Scientist: This site on S-adenosylmethionine decarboxylase proenzyme, from a Bdellovibrionales bacterium, mixes exposed hydrophobic side chains with glutamates. A binder has to cover the greasy patches while leaving the charges water or a polar partner.

The target is: METQEIGEHYLLEFIGCNVLRLQECETIRPALVRAAKAGNASIVGEQFHQFTPFGVTGVLLLAESHISIHTWPEHALAAVDIFTCGDTMNPDRIVRELREYLEATEVQIRIMKRTQRVPEDDYSISS

The starting 64-residue minibinder is: GIDPSEVPPEKVERIKMAMRILVEDGPPELREAVENAETIEDLEALSPRMREYGRERYRRLMSQ

Computed backbone of the complex, before any changes:
Amino acid sequence: METQEIGEHYLLEFIGCNVLRLQECETIRPALVRAAKAGNASIVGEQFHQFTPFGVTGVLLLAESHISIHTWPEHALAAVDIFTCGDTMNPDRIVRELREYLEATEVQIRIMKRTQRVPEDDYSISS
Amino acid sequence: GIDPSEVPPEKVERIKMAMRILVEDGPPELREAVENAETIEDLEALSPRMREYGRERYRRLMSQ
Repeated sequence: METQEIGEHYLLEFIGCNVLRLQECETIRPALVRAAKAGNASIVGEQFHQFTPFGVTGVLLLAESHISIHTWPEHALAAVDIFTCGDTMNPDRIVRELREYLEATEVQIRIMKRTQRVPEDDYSISS
Repeated sequence: GIDPSEVPPEKVERIKMAMRILVEDGPPELREAVENAETIEDLEALSPRMREYGRERYRRLMSQ
């Protein structure tokens, strides 16, 4: 069985954020864009949605990956997913920029490796 | 902090309305402080108290 790493998922919880900075797309979008650029990401698209009365969900499409964010102002919380492909991005830099902007008192980080596996037994039914 | 020169007055009003909702069941002193806030600087000064209130709610959610 052969596996190859095709990327990593950074699963981030920014805890104890400045609540004023979590409420609206007009605030979150520029912050996420700045953080992505600081991490050497090439942005090719974006989509953000404003919840009522507050809260944001959004995604930046990158040349080879994506970054997503979802905020819960009522919990002073932002959840961010960074998917990286290759080694041109600096996800740690993105995390640092976001932590500084959000003023989070704690950041919980989990990194999950994404592997490509084509196991013959698993796909004998579909092929 | 937030850059006050980049926050138009209508956005200050929306932020204040949102914060009013966030603290509706919170401490009376915090609710009064939000009601009395008129500028983004006033609201930003409340950030540490709002942060702790929100984090406490998150802790309760996580402990269920």

Colleague: Every structure and outcome here is a computational prediction, and none comes from an assay. The binder's first helix lies against target Leu20, Pro53 and Phe54, while its third helix reaches target Asn18, Glu103 and the strands carrying Ile15 and Leu77.

Scientist: Is the Ile2Ala variant worse at binding than the starting design?

Colleague: No, it is predicted to be about equivalent, so the start remains the running best. Binder Ile2, in a loop, only grazes target Arg21, and alanine makes no lasting contact, so there seems little to lose.

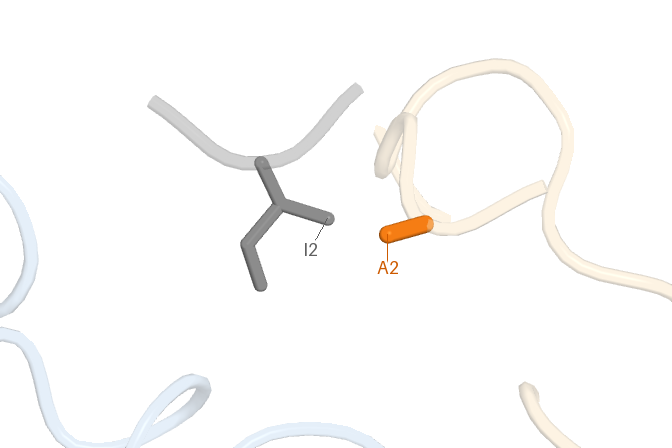
Ile2Ala, with the old side chain gray and the new orange; target residues, blue in other close-ups, are too distant to appear. The close-ups each come from a single predicted structure, whose polar contacts are dashed; the text counts only contacts that most of the models share.

Scientist: Should Arg57Phe with Tyr58Phe go into affinity maturation?

Colleague: No; the pair is predicted to undermine binding. In helix 3, Arg57 brushes target Glu74 and His75, while Tyr58 hydrogen-bonds to target Glu13 and rests on its Ile15, His75 and Leu77. The variant cannot be placed reliably. Losing the hydroxyl may matter, but neither edit is isolated.

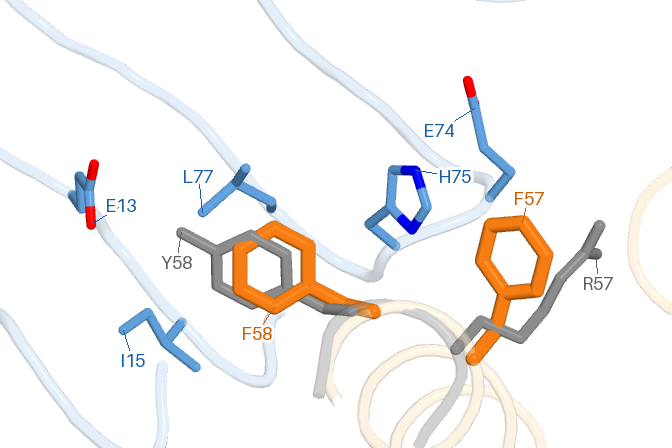
Tyr58Phe and Arg57Phe overlaid on the earlier pose, near target Glu13, Glu74 and His75.

Scientist: Would Arg51Leu with Tyr58Met be expected to raise or lower binding?

Colleague: Lower it, most likely. Binder Arg51, in helix 3, bonds to the target's Gly16 backbone and pairs with its Glu103. Leucine can do neither, and methionine lacks tyrosine's ring and hydroxyl. No dependable pose emerges, and either loss could be responsible.

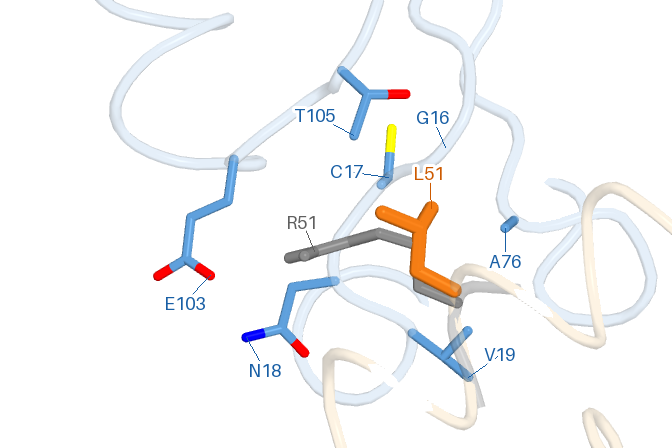
Arg51Leu overlaid on the earlier pose, near target Gly16 and Glu103.

Scientist: Identify the impact of Ser47Lys with Arg55Leu.

Colleague: Predicted binding strength decreases. Along helix 3, Ser47 hydrogen-bonds to target Asn18, and Arg55 engages target Ile15, Thr105 and Glu106. The new contacts are uncertain, though leucine cannot keep the salt bridge to that glutamate, which may contribute.

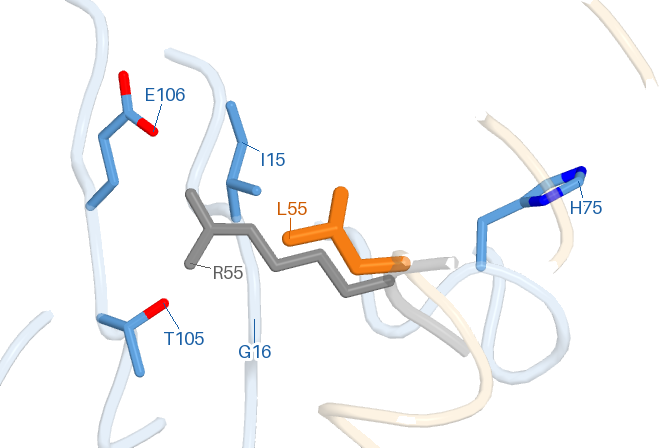
Arg55Leu overlaid on the earlier pose, near target Ile15, Thr105 and Glu106.

Scientist: What's the verdict on Ile21Val?

Colleague: Neutral. Modelled binding is about unchanged, and the edit is not kept. In helix 1, isoleucine touches target Pro53 and Phe54. The shorter valine retains only Phe54, suggesting that the proline contact is dispensable here.

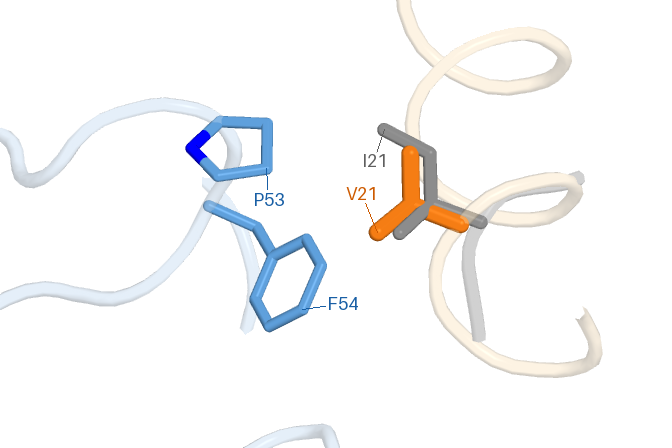
Ile21Val beside target Pro53 and Phe54.

Scientist: Is Glu44Tyr worse than the running best?

Colleague: Yes, it is predicted to be worse. Binder Glu44, in helix 3, hydrogen-bonds to target Asn18 and leans on target Leu20. A bulky ring may not fit that arrangement, although the variant has no trustworthy pose to show it.

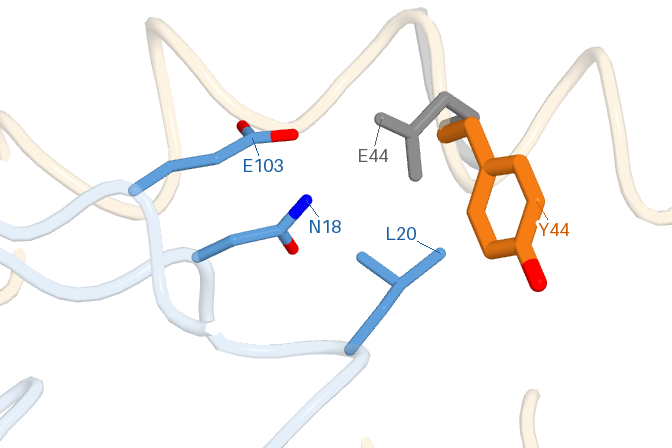
Glu44Tyr overlaid on the earlier pose, near target Asn18 and Leu20.

Scientist: Should Lys11Ala with Leu22Phe go forward?

Colleague: No; together they weaken computed binding. In helix 1, Lys11 touches target Glu26 and bonds to its Thr27, while Leu22 nestles against target Phe54, Pro73 and Glu74. The variant's placement is unresolved; a lost hydrogen bond and crowding are both plausible.

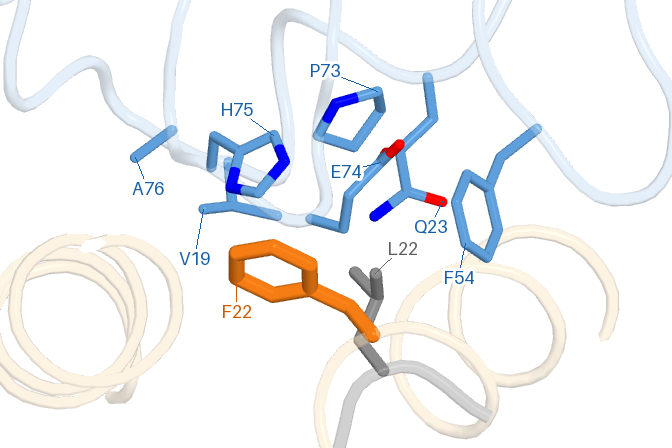
Leu22Phe overlaid on the earlier pose, near target Phe54, Pro73 and Glu74.

Scientist: Would Ile2Tyr with Glu44Lys raise or lower binding?

Colleague: Lower it, the prediction says. Binder Ile2 has only its glancing contact with target Arg21, so I suspect the charge reversal beside target Asn18. With paired edits and no reliable pose, this trial cannot settle that.

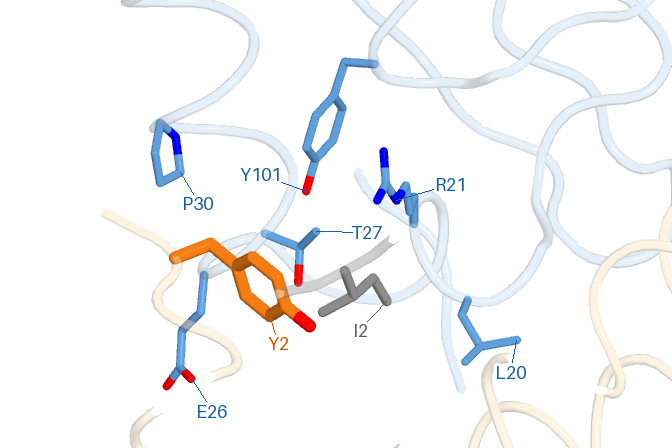
Ile2Tyr overlaid on the earlier pose, near target Leu20, Arg21 and Glu26.

Scientist: Identify the impact of Lys11Arg with Glu44Asp.

Colleague: Computed binding strength decreases. Both charges survive, yet no convincing pose does. Aspartate may fall short of target Asn18 and Leu20, or arginine may suit target Glu26 and Thr27 less well than lysine.

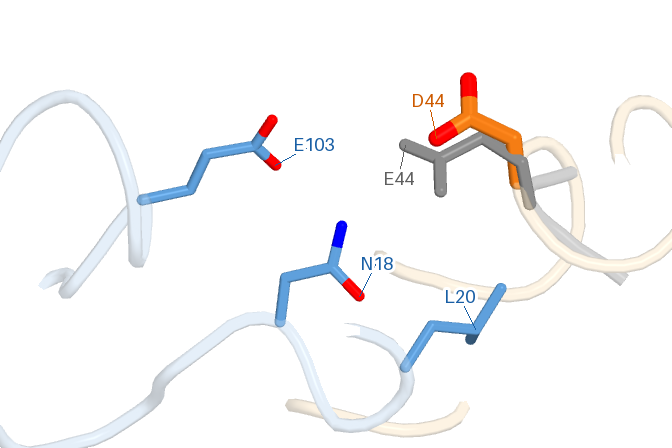
Glu44Asp overlaid on the earlier pose, near target Asn18 and Leu20.

Scientist: What's the verdict on Glu44Ile?

Colleague: Unfavourable, with weaker predicted binding. Isoleucine could in principle cover target Leu20, but its side chain cannot hydrogen-bond to target Asn18. Its placement is uncertain, and hydrophobicity alone seems insufficient.

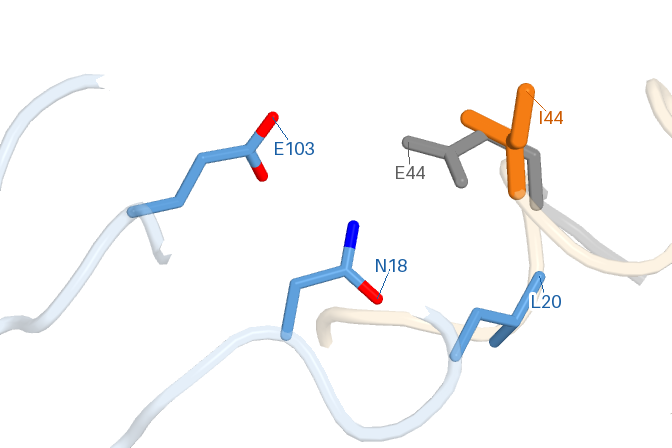
Glu44Ile overlaid on the earlier pose, near target Asn18 and Leu20.

Scientist: Is Glu44Lys alone worse than the running best?

Colleague: Yes, modelled binding is worse, again without a settled pose. Since tyrosine and isoleucine also fare poorly, glutamate's combination of reach and hydrogen-bond acceptance probably suits target Asn18.

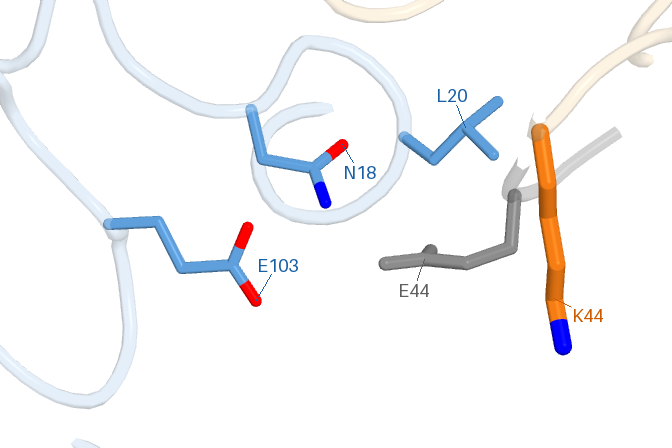
Glu44Lys with target Asn18, Leu20 and Glu103.

Scientist: Should Ile15Phe go into affinity maturation?

Colleague: No; it is expected to undermine binding. The binder's Ile15, in helix 1, sits against target Leu20. A rigid ring may be too large there, but no firm pose confirms that.

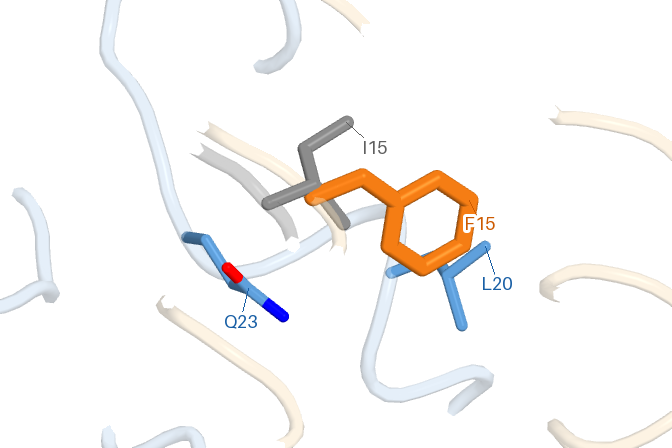
Ile15Phe overlaid on the earlier pose, near target Leu20 and Gln23.

Scientist: Relative to the running best, would Met19Tyr be expected to raise or lower binding?

Colleague: Raise it, most likely, and this variant replaces the start as the running best. Both side chains reach from helix 1 to target Leu20, while binder Ser47 loses its hydrogen bond to target Asn18. The ring may cover the leucine better, but the contacts alone don't explain the gain.

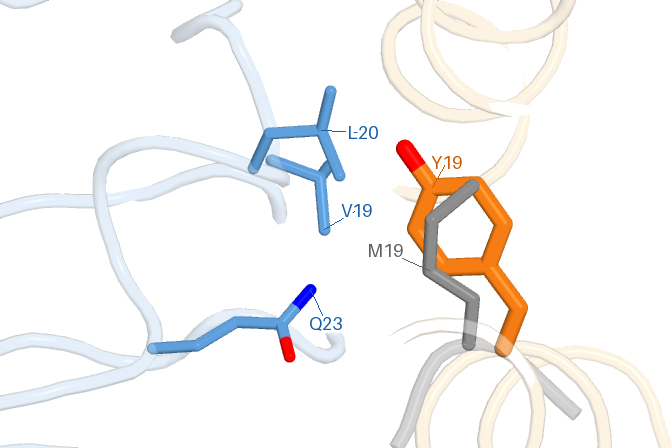
Met19Tyr beside target Val19, Leu20 and Gln23.

Scientist: Identify the impact of Ile21Arg with Met50Leu.

Colleague: Predicted binding strength increases greatly, and both edits are kept. The binder shifts, with position 21 trading target Pro53 and Phe54 for Glu74. In helix 3, Leu50 gives up methionine's contact with target Val19.

Binder Met17 now covers target Pro53 and Phe54, and binder Ile15 gains target Gln23. Meanwhile binder Leu22 leaves target Phe54 and Pro73, and binder Arg51 loses its bond to target Gly16. Arginine beside an acidic residue plausibly helps, but neither edit can take the credit alone.

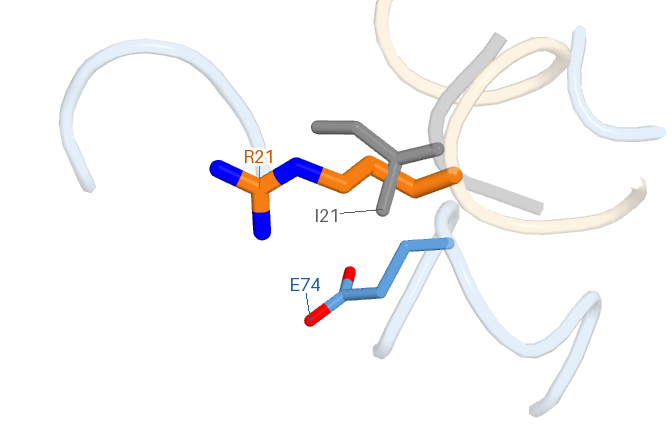
Ile21Arg beside target Glu74, with the old binder overlaid on the new pose.

Scientist: What's the verdict on Tyr19Trp?

Colleague: Unfavourable, with weaker computed binding. In the running best, binder Tyr19 lies on target Val19. Tryptophan keeps that and adds target Leu20 and a hydrogen bond to its Gln23. Despite other gains nearby, binder Met17 loses target Pro53 and Phe54, and binder Ile15 loses target Gln23. The larger ring may cost its neighbours more than it adds.

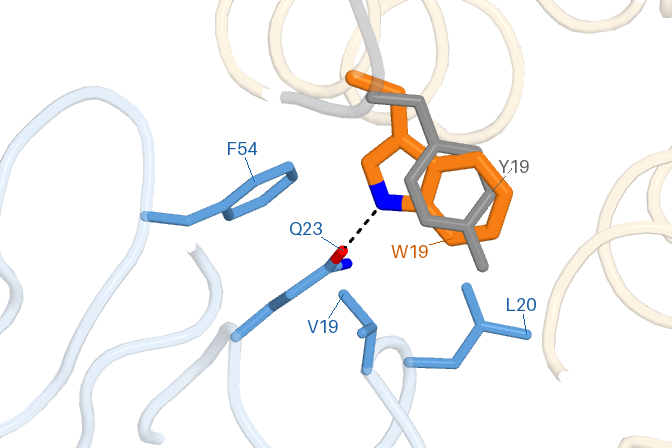
Tyr19Trp in the new pose, beside target Val19, Leu20 and Gln23.

Scientist: Is Ile2Leu with Ala18Tyr worse than the running best?

Colleague: Yes, it is predicted to be far worse. Binder Ile2 now touches target Leu20, a contact leucine drops. In helix 1, Ala18 fits against target Phe54 and Pro73, whereas tyrosine meets target Gln23 and hydrogen-bonds to its Glu24. The binder moves, and its Met17 loses target Pro53 and Phe54. Bulk at position 18 may force the move, though the edits aren't separated.

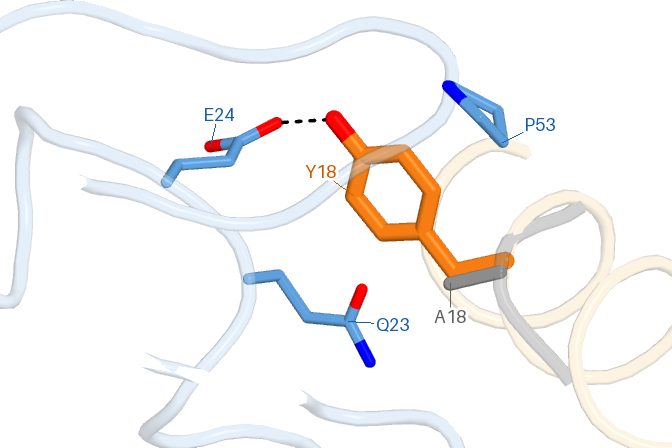
Ala18Tyr in the new pose, beside target Gln23, Glu24 and Pro53.

Scientist: Should Tyr19Val go forward?

Colleague: No; it sharply undermines predicted binding. Tyrosine's contact with target Val19 gives way to a faint touch on target Leu20. The pose shifts, binder Lys11 loses its salt bridge to target Glu24, and binder Ile15 leaves target Leu20 and Gln23. Valine may be too short to hold the helix in place.

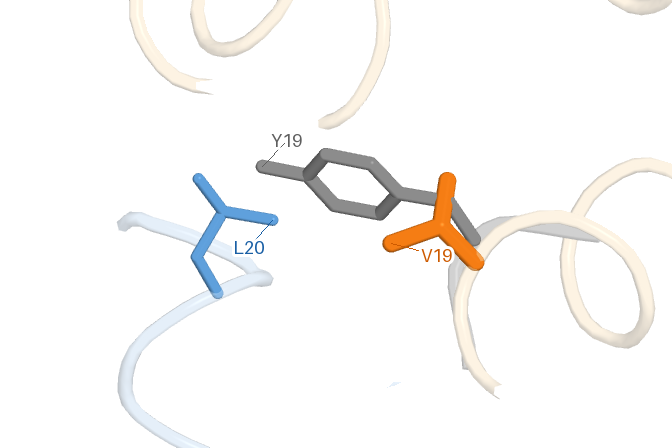
Tyr19Val in the new pose, beside target Leu20.

Scientist: Would Ser47Tyr be expected to raise or lower binding?

Colleague: Lower it greatly, most likely. Binder Ser47 now only skims target Asn18, yet tyrosine leaves no credible pose. A position that contributes little contact may still have no room for a ring.

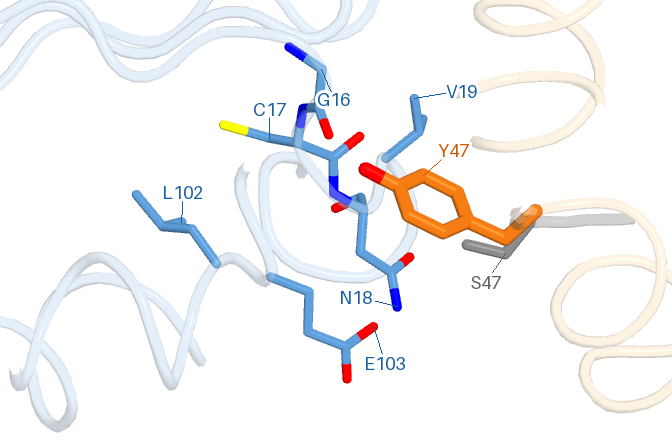
Ser47Tyr overlaid on the earlier pose, near target Asn18, Val19 and Glu103.

Scientist: Identify the impact of Arg51Gln.

Colleague: Modelled binding strength increases greatly, and the edit is kept. Binder Arg51 forms a salt bridge with target Glu103 and bonds to its backbone. Glutamine gives up the salt bridge and a contact with target Thr105, but bonds to the backbones of both target Gly16 and Glu103, still lying against Gly16, Cys17 and Asn18. A shorter amide, able to donate and accept hydrogen bonds, seems to match these loops better.

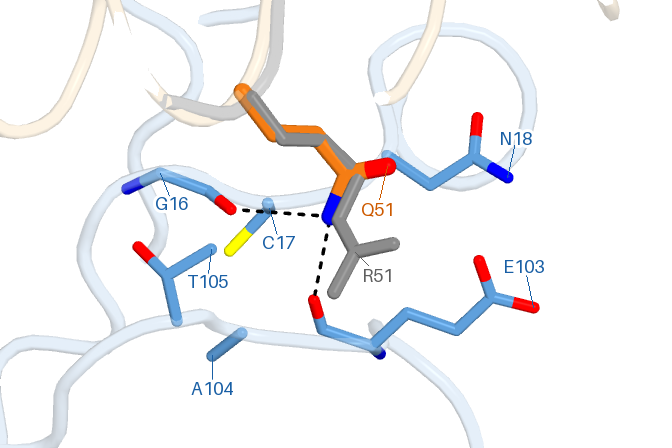
Arg51Gln beside target Gly16, Cys17, Asn18 and Glu103.

Scientist: Which design is best overall?

Colleague: The one carrying Met19Tyr, Ile21Arg, Met50Leu and Arg51Gln, which is predicted to bind far better than the start, with a confidently modelled interface.

Its sequence is: GIDPSEVPPEKVERIKMAYRRLVEDGPPELREAVENAETIEDLEALSPRLQEYGRERYRRLMSQ

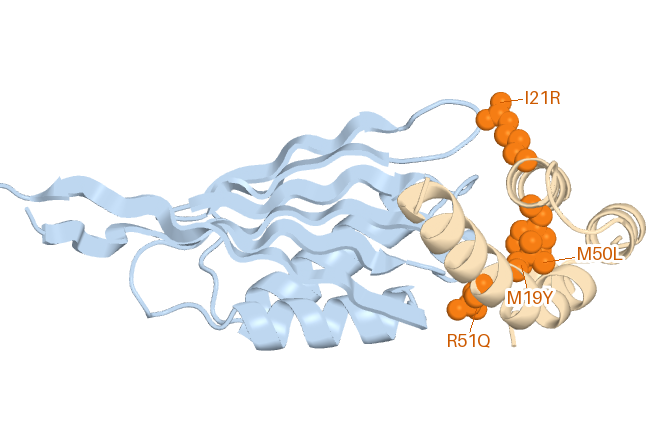
The final complex, with the target pale blue, the binder pale orange and side chains that differ from the start as orange spheres.

Scientist: So what does this target want from a binder?

Colleague: On helix 1, the predictions favour hydrophobic cover with positive flanks. Binder Ile15 and Tyr19 cover the target's Val19 and Leu20 patch, while binder Met17 and a small Ala18 meet target Pro53, Phe54 and Pro73. Binder Lys11 and Arg14 pair with target Glu24, and binder Arg21 and Leu22 lie against target Glu74.

On helix 3, they favour glutamine at 51 for backbone hydrogen bonds, with binder Ile40 and Glu44 against target Leu20. The binder's long Arg55 and aromatic Tyr58 rest on the strands around target Ile15, and its Arg59 pairs with target Glu106.

They disfavour aromatic bulk at binder positions 15 and 47, and possibly 18, as well as valine or tryptophan in place of Tyr19. Replacing Glu44 is also best avoided, at least in the starting pose. Fit appears to matter more than added contacts or an individual salt bridge.